# Side-chain changes in a nanobody against an MGMT family protein

The binder covers a largely helical surface of an MGMT family protein from Vibrionaceae, where charged side chains lie among aromatic and aliphatic ones and neighboring loops complete the site. The binder is a nanobody with three variable loops, CDR1, CDR2 and CDR3. All structures and effects described here are model predictions, untested by experiment.

Target sequence: MKWNQLLDLLKSSLPLGSITTYGELSDHLFGHREGGQSVRSMLQAAVDSDFTNSRFTNRVIYTNGKVADVNGQIYQLEAEGIEIKDNRVDLSKVKLVTF

Starting binder sequence: EVQLVESGGGVVQPGGSLRLSCAASGFTFSDYEMYWYRQAAGIERELIASIGSDGLPEYVDSVKGRFTISRDNSENTMYLQMNSLRAEDTGLYYCARAGISSSYSPGQRPPYYLYWGQGTLVTVSS

Modelled complex:
């Protein structure tokens, strides 16, 4: 699967103020939750192609709620109303998208 | 100096419409993601709509289908068309600009503050 197909999935499934995780995407794309690194690489390829794609890729976080501070992710999620403490989102307080 | 000036607020009946404007100056408007927030009395400001530098709009569920965000980069102006207004839409509406426009490098901590306008009051009264 190429990164543009993954990006299109995010655009159609992840509205403003919602998030998903690498594990959820891995499960959807590969049938198992161990492809998170491949998912992350595809998302970064999208951002490397056009930084404005980060608007959608920044809505993907680690399965335990941890947020990496890359591509402006923390800034964007806070602007979208998602509370982040110690680089972590409380998954019980957010709209978590599953596939 | 970054300036954002909202206008178009007013008093309107439920079911009515208003169009808000945000006139921007002091920066390259087309390079920035822009936002509309609103604040009801006694409540934290809430993000209601965003529009990327690419023109792609997004909305929270409570306004989707009723509100339309747009931008005119040639006029340095963002708009919010609000239709089918409800009493719960009453509040002070702010436009906001993202911190910086240039791409962040991986590992950089971006500035997370927003630049805010003064707000324009929308009152929906029955």
């Amino acid at each position: 699967m190429k990164w543009n197909q993954l990006l299109d999935l995010l655009k159609s499934s992840l509205p403003l103020g919602s998030i998903t995780t690498y594990g959820e995407l891995s499960d959807h794309l590969f049938g198992h939750r161990e492809g998170g690194q491949s998912v992350r690489s595809m998302l970064q390829a999208a951002v490397d192609s056009d930084f404005t794609n980060s608007r959608f890729t920044n809505r993907v976080i680690y399965t335990n709620g941890k947020v990496a501070d890359v591509n402006g992710q923390i800034y964007q999620l806070e602007a979208e109303g998602i509370e982040i403490k110690d680089n972590r989102v409380d998954l019980s307080k957010v709209k978590l998208v599953t596939f | 100096e970054v300036q954002l000036v909202e206008s178009g607020g007013g008093v309107v009946q439920p079911g009515g419409s208003l169009r808000l404007s945000c006139a921007a100056s002091g920066f390259t408007f087309s390079d920035y993601e822009m936002y509309w927030y609103r604040q009801a009395a006694g409540i934290e400001r809430e993000l209601i709509a965003s529009i990327g530098s690419d023109g792609l709009p997004e909305y929270v569920d409570s306004v989707k289908g009723r509100f339309t965000i747009s931008r005119d980069n040639s006029e340095n102006t963002m708009y919010l068309q609000m239709n089918s207004l409800r009493a719960e839409d009453t509040g002070l509406y702010y436009c906001a600009r993202a911190g910086i426009s240039s791409s962040y490098s991986p590992g950089q901590r971006p500035p997370y503050y927003l630049y805010w306008g003064q707000g324009t009051l929308v009152t929906v009264s029955s």

Numbering is sequential along each chain and follows no antibody scheme. Each variant changes the binder and is compared with the best design so far, from which it is made.

(1) Tyr59Ile, in CDR2: essentially no change in predicted binding. An aromatic phenol gives way to a smaller, branched hydrocarbon. Neither this variant nor the starting design can be placed reliably on the target, so no contacts can be assigned. The starting design is kept.

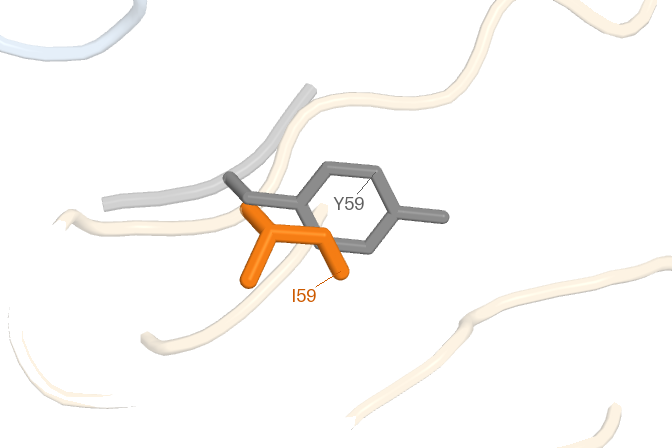
Tyr59Ile, with the old side chain gray and the new one orange; target residues, blue in close-ups, are too distant to be drawn here. The close-ups each come from a single predicted structure, whose polar contacts are dashed; a bond that most other predictions lack is treated as absent in the text.

(2) The predicted effect of Ser103Asn, Tyr104Asp and Leu114Ser on binding is unfavorable. These CDR3 changes enlarge one polar side chain and replace two large hydrophobic ones with small polar groups. Lost packing surface may matter, but the binding geometry is uncertain and the three effects cannot be separated.

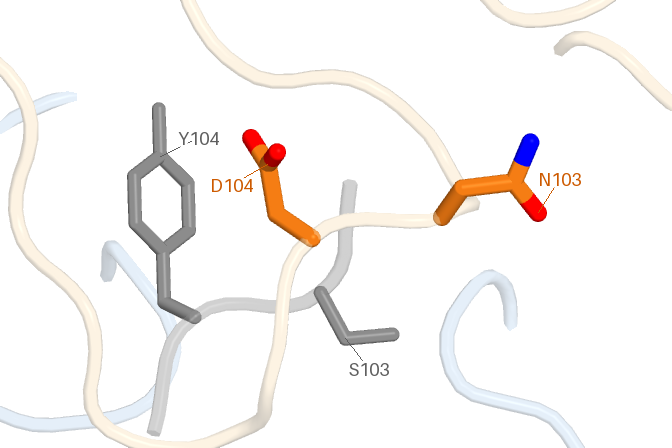
Tyr104Asp and Ser103Asn, with the old binder overlaid on the new pose and no target residue near enough to draw.

(3) The Glu33Gln, Gly52His and Ala98Ile form of the binder is predicted to grip the target less tightly. It removes a negative charge from CDR1 and adds bulk at two small residues in CDR2 and CDR3. Crowding is conceivable, though there is no dependable model of the complex to show it.

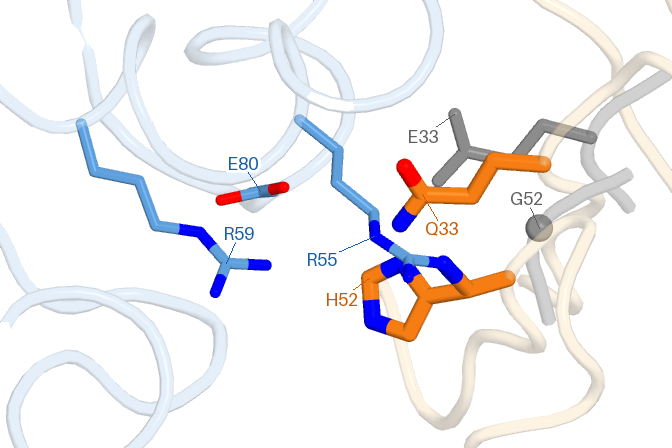
Glu33Gln and Gly52His, with target Arg55, Arg59 and Glu80.

(4) After Glu58Phe, the binder is expected to lose affinity relative to the best design so far. A CDR2 carboxylate becomes a bulky, uncharged ring. Because the change is made alone, it suggests that the acid is useful or the ring poorly accommodated, although its partners on the target are unresolved.

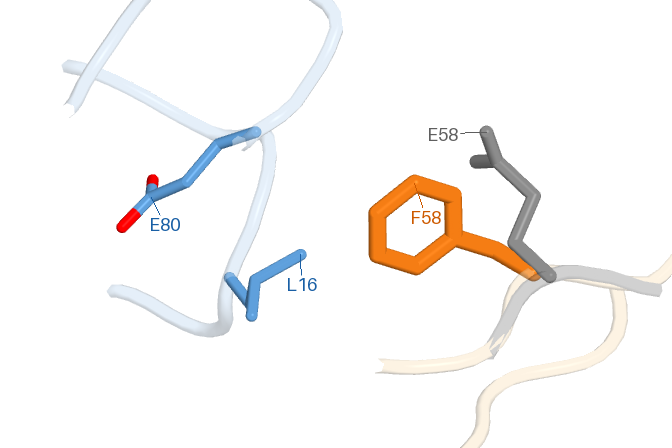
Glu58Phe, with target Leu16 and Glu80 and the old binder overlaid on the new pose.

(5) In CDR1, Tyr35Arg weakens predicted binding to the target. A fairly rigid aromatic side chain becomes long, flexible and positively charged. Either the lost ring or the added charge could be responsible, and the binder's placement is too uncertain to decide.

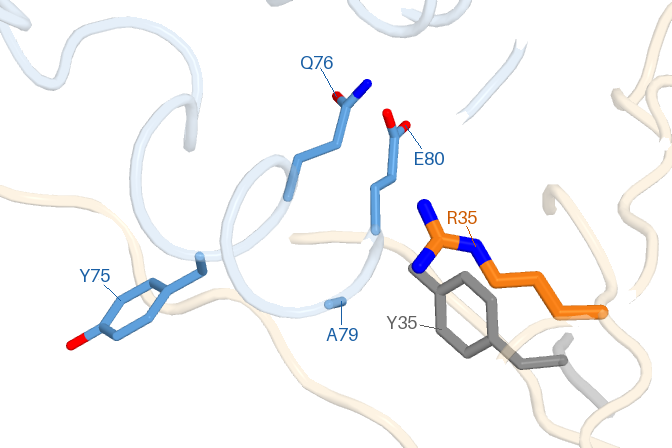
Tyr35Arg, with target Tyr75, Gln76, Ala79 and Glu80.

(6) Glu58Asp: about the same computed binding. The CDR2 side chain shortens by one methylene and keeps its charge. Set beside variant 4, this hints that an acid suits the position, though its contacts remain undefined. The change is not carried forward.

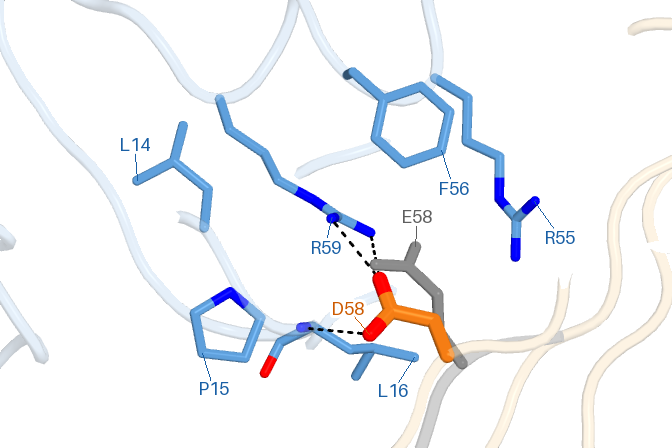
Glu58Asp, with target residues including Leu16, Arg55 and Arg59.

(7) Together, Glu33Phe, Glu58Val and Ser103Lys have an unfavorable effect on modelled binding. Acids in CDR1 and CDR2 become hydrophobic and CDR3 gains a lysine, making the binder considerably more positive. No trustworthy pose emerges, and this variant alone cannot show which change is costly.

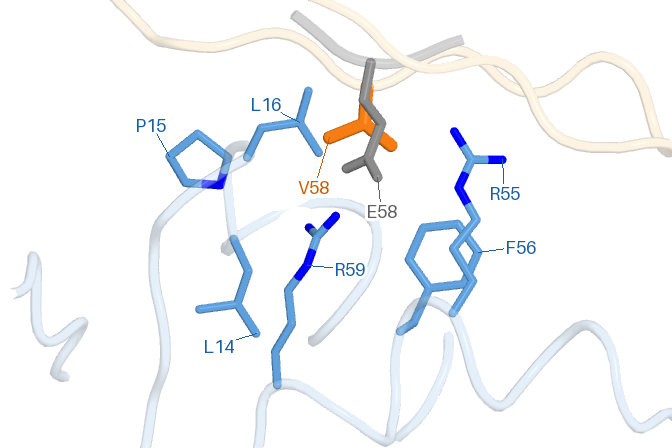
Glu58Val, with target residues including Leu16, Arg55 and Arg59.

(8) With Ser53Asp, Ser103Thr and Pro110Arg, the binder is predicted to hold the target less tightly. CDR2 gains an acid, while CDR3 gains a methyl group and trades a backbone-constraining proline for a flexible cation. There are no reliable contacts to explain the loss.

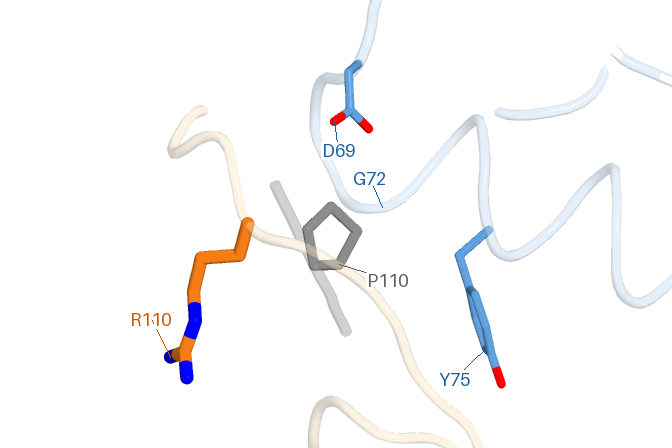
Pro110Arg, with target Asp69, Gly72 and Tyr75.

(9) After Leu56Asp, Ser103Arg and Tyr112Phe, the binder shows a loss in predicted affinity. A hydrophobic CDR2 residue becomes charged, and CDR3 gains a positive charge and loses a phenolic hydroxyl. The complex is again poorly defined, leaving the cause open.

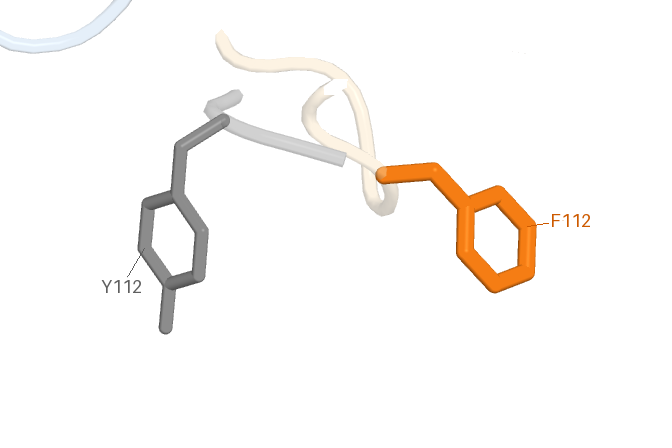
Tyr112Phe, with the old binder overlaid on the new pose and no target residue within drawing range.

(10) Across CDR2 and CDR3, Leu56Trp, Glu58Trp and Tyr104Ser weaken computed binding. Two large indole rings enter CDR2 and an aromatic ring leaves CDR3. The result agrees with a preference for an acid at binder position 58, but neither isolates it nor yields a credible pose.

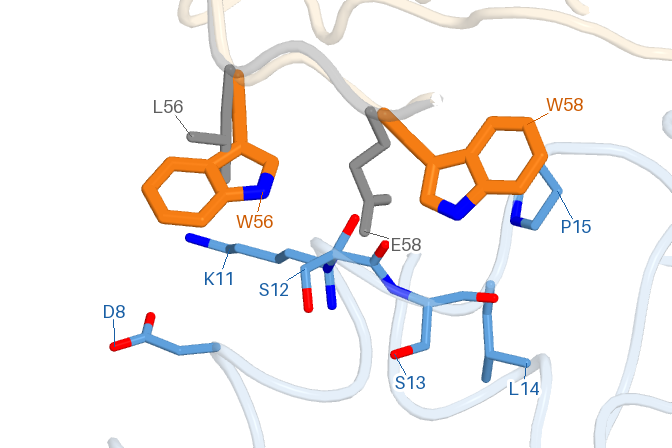
Glu58Trp and Leu56Trp, with target residues including Lys11, Leu14 and Pro15 and the old binder overlaid on the new pose.

(11) Ser50Asp, in the binder's CDR2: no appreciable change in predicted binding. A small hydroxyl side chain becomes a carboxylate without settling the binder onto the target. Extra negative charge here appears insufficient by itself, and the serine stays.

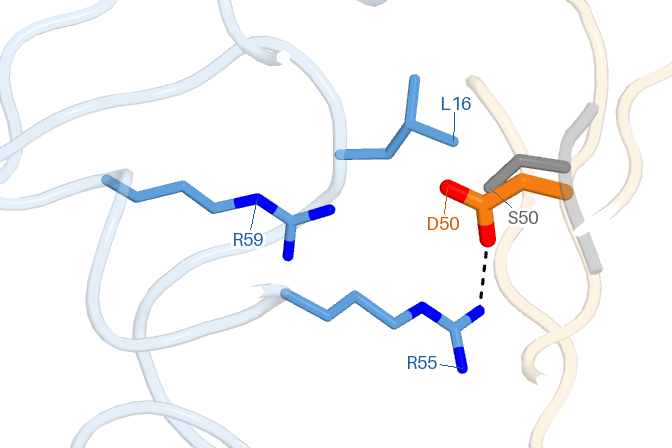
Ser50Asp, with target Leu16, Arg55 and Arg59.

(12) The modelled effect of Pro110Gly on binding is roughly null. Glycine should give the CDR3 backbone much more freedom than proline does. With both binders uncertainly positioned, however, this tolerance says little about proline's role in a formed interface. The proline is retained.

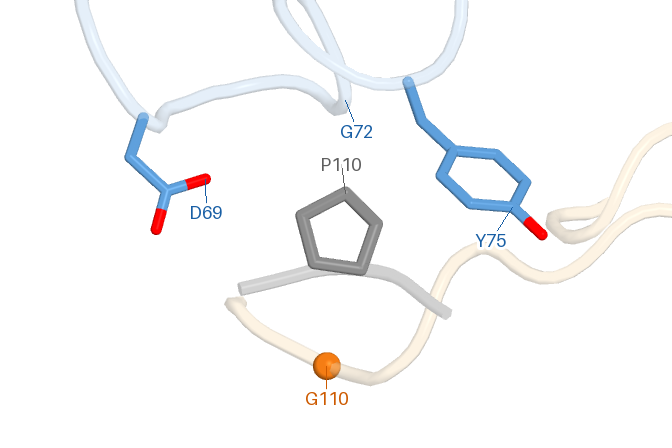
Pro110Gly, with target Asp69, Gly72 and Tyr75.

(13) The Ala98Asp, Ser103Arg and Gly107Ser form is expected to grip the target less tightly. CDR3 acquires two opposite charges and loses a flexible glycine. No well-defined interface accounts for the result, and the starting design remains the best design so far.

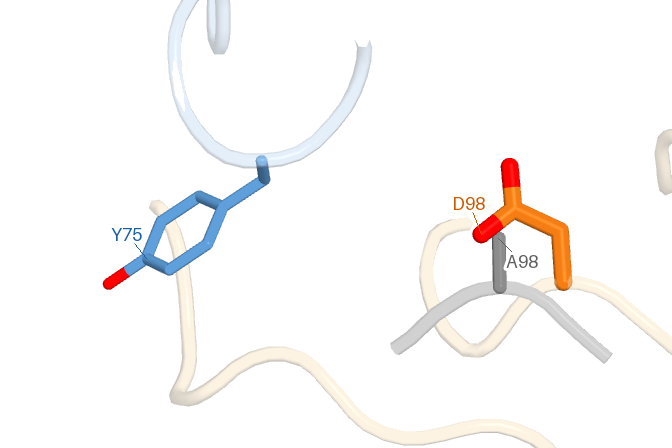
Ala98Asp, with target Tyr75.

(14) After Glu33Phe, the binder shows a large gain in predicted affinity over the best design so far. It now adopts a well-defined pose, with the new CDR1 ring lying against target Thr52 and Arg55. Phenylalanine can cover a threonine methyl group and the flat or aliphatic parts of an arginine, so it plausibly supplies a packing anchor that glutamate cannot. The same change is present in variant 7, where its companions apparently cancel the benefit. Glu33Phe is carried forward.

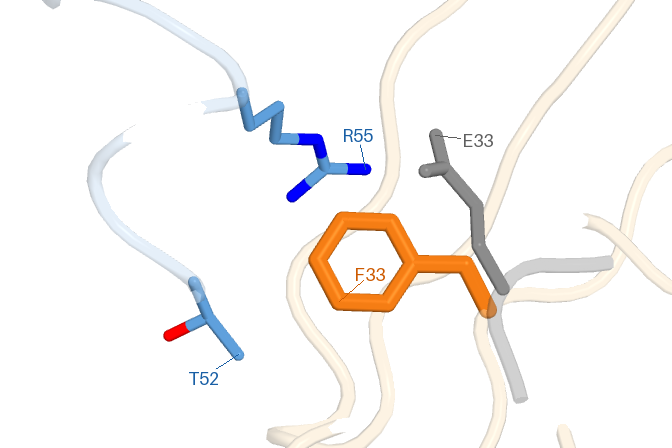
Glu33Phe, with target Thr52 and Arg55.

(15) In CDR2, Ser53Thr weakens predicted binding relative to the Phe33 design. Threonine keeps the hydroxyl and adds a methyl branch. Both side chains only graze target Thr52, so the contacts do not explain the loss. This variant is set aside.

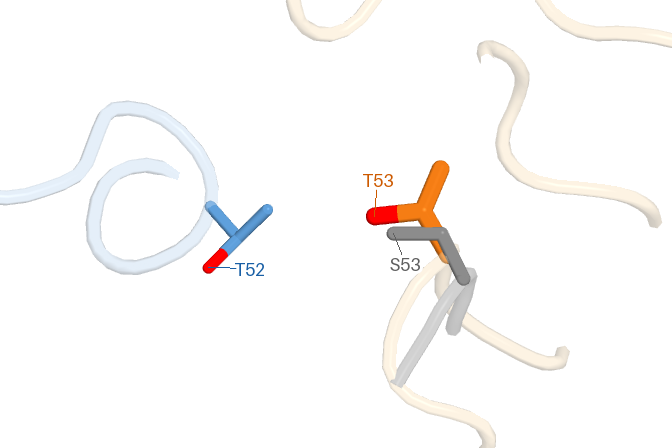
Ser53Thr, with target Thr52.

(16) Leu56Ser, Glu58Val and Pro106Arg: a much worse binder by prediction. Beforehand, Leu56 in CDR2 rests against target Phe56 and hydrogen-bonds through its backbone to target Arg55. Binder Glu58 lies against target Leu16 and Arg55 and forms salt bridges with target Arg55 and Arg59, while Pro106 in CDR3 meets target Asp48. Afterward, the binder has no reliable placement. The changes remove a hydrophobic side chain, a paired charge and a loop constraint at once, and any of them could contribute.

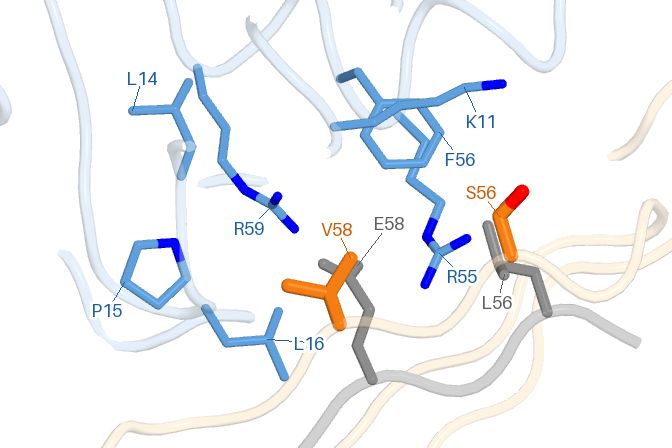
Glu58Val and Leu56Ser, with target residues including Lys11, Leu16, Arg55, Phe56 and Arg59.

(17) The computed effect of Glu58Val alone is strongly unfavorable. Valine is short and uncharged and cannot reproduce the glutamate's salt bridges to target Arg55 and Arg59, and the defined pose is lost. Charge pairing therefore seems to matter more than any hydrophobic contact valine might offer target Leu16. This change could by itself account for the loss in variant 16, and may be what masks Glu33Phe in variant 7.

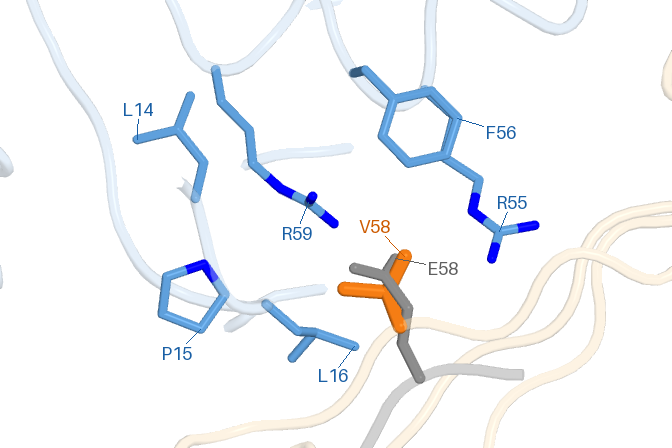
Glu58Val, with target Leu14, Pro15, Leu16, Arg55, Phe56 and Arg59.

(18) The Leu56Ser, Pro106Arg and Tyr112Phe form is predicted to grip the target far less tightly. In the best design so far, binder Leu56 contacts target Arg55 and Phe56, binder Pro106 sits against target Asp48, and Tyr112 in CDR3 just brushes target Tyr75. The pose becomes uncertain even though binder Phe33 and Glu58 remain, so those two are not sufficient. Losing the leucine's packing or the proline's rigidity is a plausible cause, but neither is tested alone.

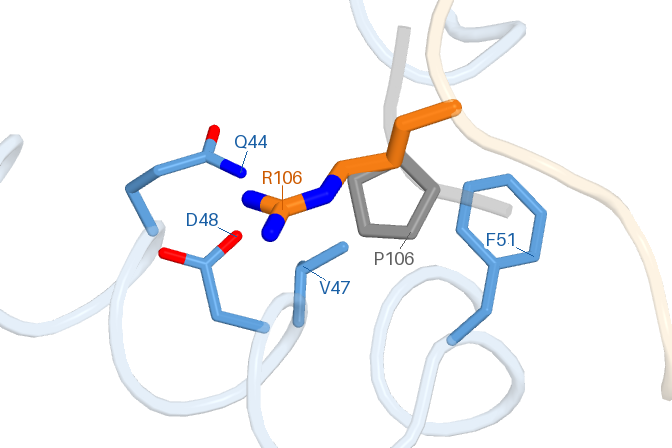
Pro106Arg, with target Gln44, Val47, Asp48 and Phe51 and the variant overlaid on the earlier design's pose.

(19) After Ser53Thr, Ala98Asp and Tyr112Phe, the binder shows a large gain in predicted affinity, and all three changes are kept. In CDR3, Ala98 and Tyr112 each make only marginal contact with target Tyr75, whereas Asp98 forms a salt bridge with target Arg55 and Phe112 settles against target Gly72. Binder position 53 still only skims target Thr52. Elsewhere, binder Phe33 gains contact with target Phe56, and target Lys11 gains a salt bridge from binder Asp54 and packing from binder Leu56. Hydrogen bonds are lost from binder Tyr37 to the backbone of target Ala79, and from binder Ser50 and the Leu56 backbone to target Arg55. The new charge pairing and the fit of a ring against glycine, which has no side chain to obstruct it, may outweigh these losses. No single change can be credited, however: Ser53Thr alone is unfavorable, and the other two otherwise appear only in unfavorable combinations.

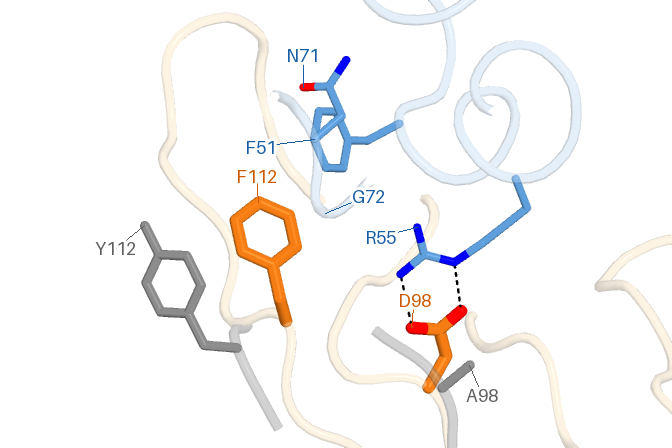
Tyr112Phe and Ala98Asp, with target Phe51, Arg55, Asn71 and Gly72 and the old binder overlaid on the new pose.

The best design overall is variant 19, which carries Glu33Phe, Ser53Thr, Ala98Asp and Tyr112Phe. It is predicted to bind far better than the starting design, and its interface is modelled with confidence.

Final binder sequence: EVQLVESGGGVVQPGGSLRLSCAASGFTFSDYFMYWYRQAAGIERELIASIGTDGLPEYVDSVKGRFTISRDNSENTMYLQMNSLRAEDTGLYYCARDGISSSYSPGQRPPFYLYWGQGTLVTVSS

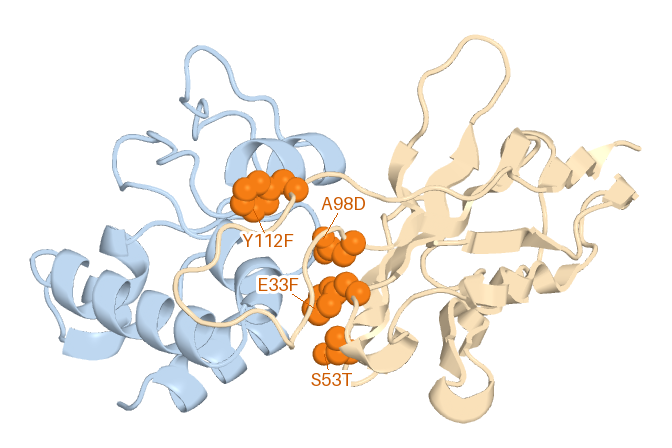
The whole final complex, with the target pale blue, the binder pale orange and the side chains that differ from the start as orange spheres.

The predictions favor a binder that combines aromatic packing with acids placed against the target's basic residues. The firmest evidence, from single changes, supports phenylalanine at binder position 33 and an acid at 58. In the final model, Phe33 covers target Thr52, Arg55 and Phe56, while Glu58 pairs with target Arg59 and hydrogen-bonds to the backbone of target Leu16.

Other preferences rest on modelled contacts and combined changes. Aspartates at binder positions 98, 54 and 61 pair with target Arg55, Lys11 and Lys95, respectively. Largely hydrophobic side chains complete the interface: binder Ile100, Tyr104 and Pro110 gather on target Phe51, and binder Leu47, Leu56, Phe112 and Leu114 meet target Leu16, Phe56, Gly72 and Tyr75, respectively.

The predictions disfavor a hydrophobic replacement for binder Glu58 and, less directly, the joint loss of binder Leu56 and Pro106. Arginine at binder position 35 is also unfavorable in the starting design. Other changes seen only in losing combinations need not be ruled out, since a favorable side chain can be hidden by the changes that accompany it.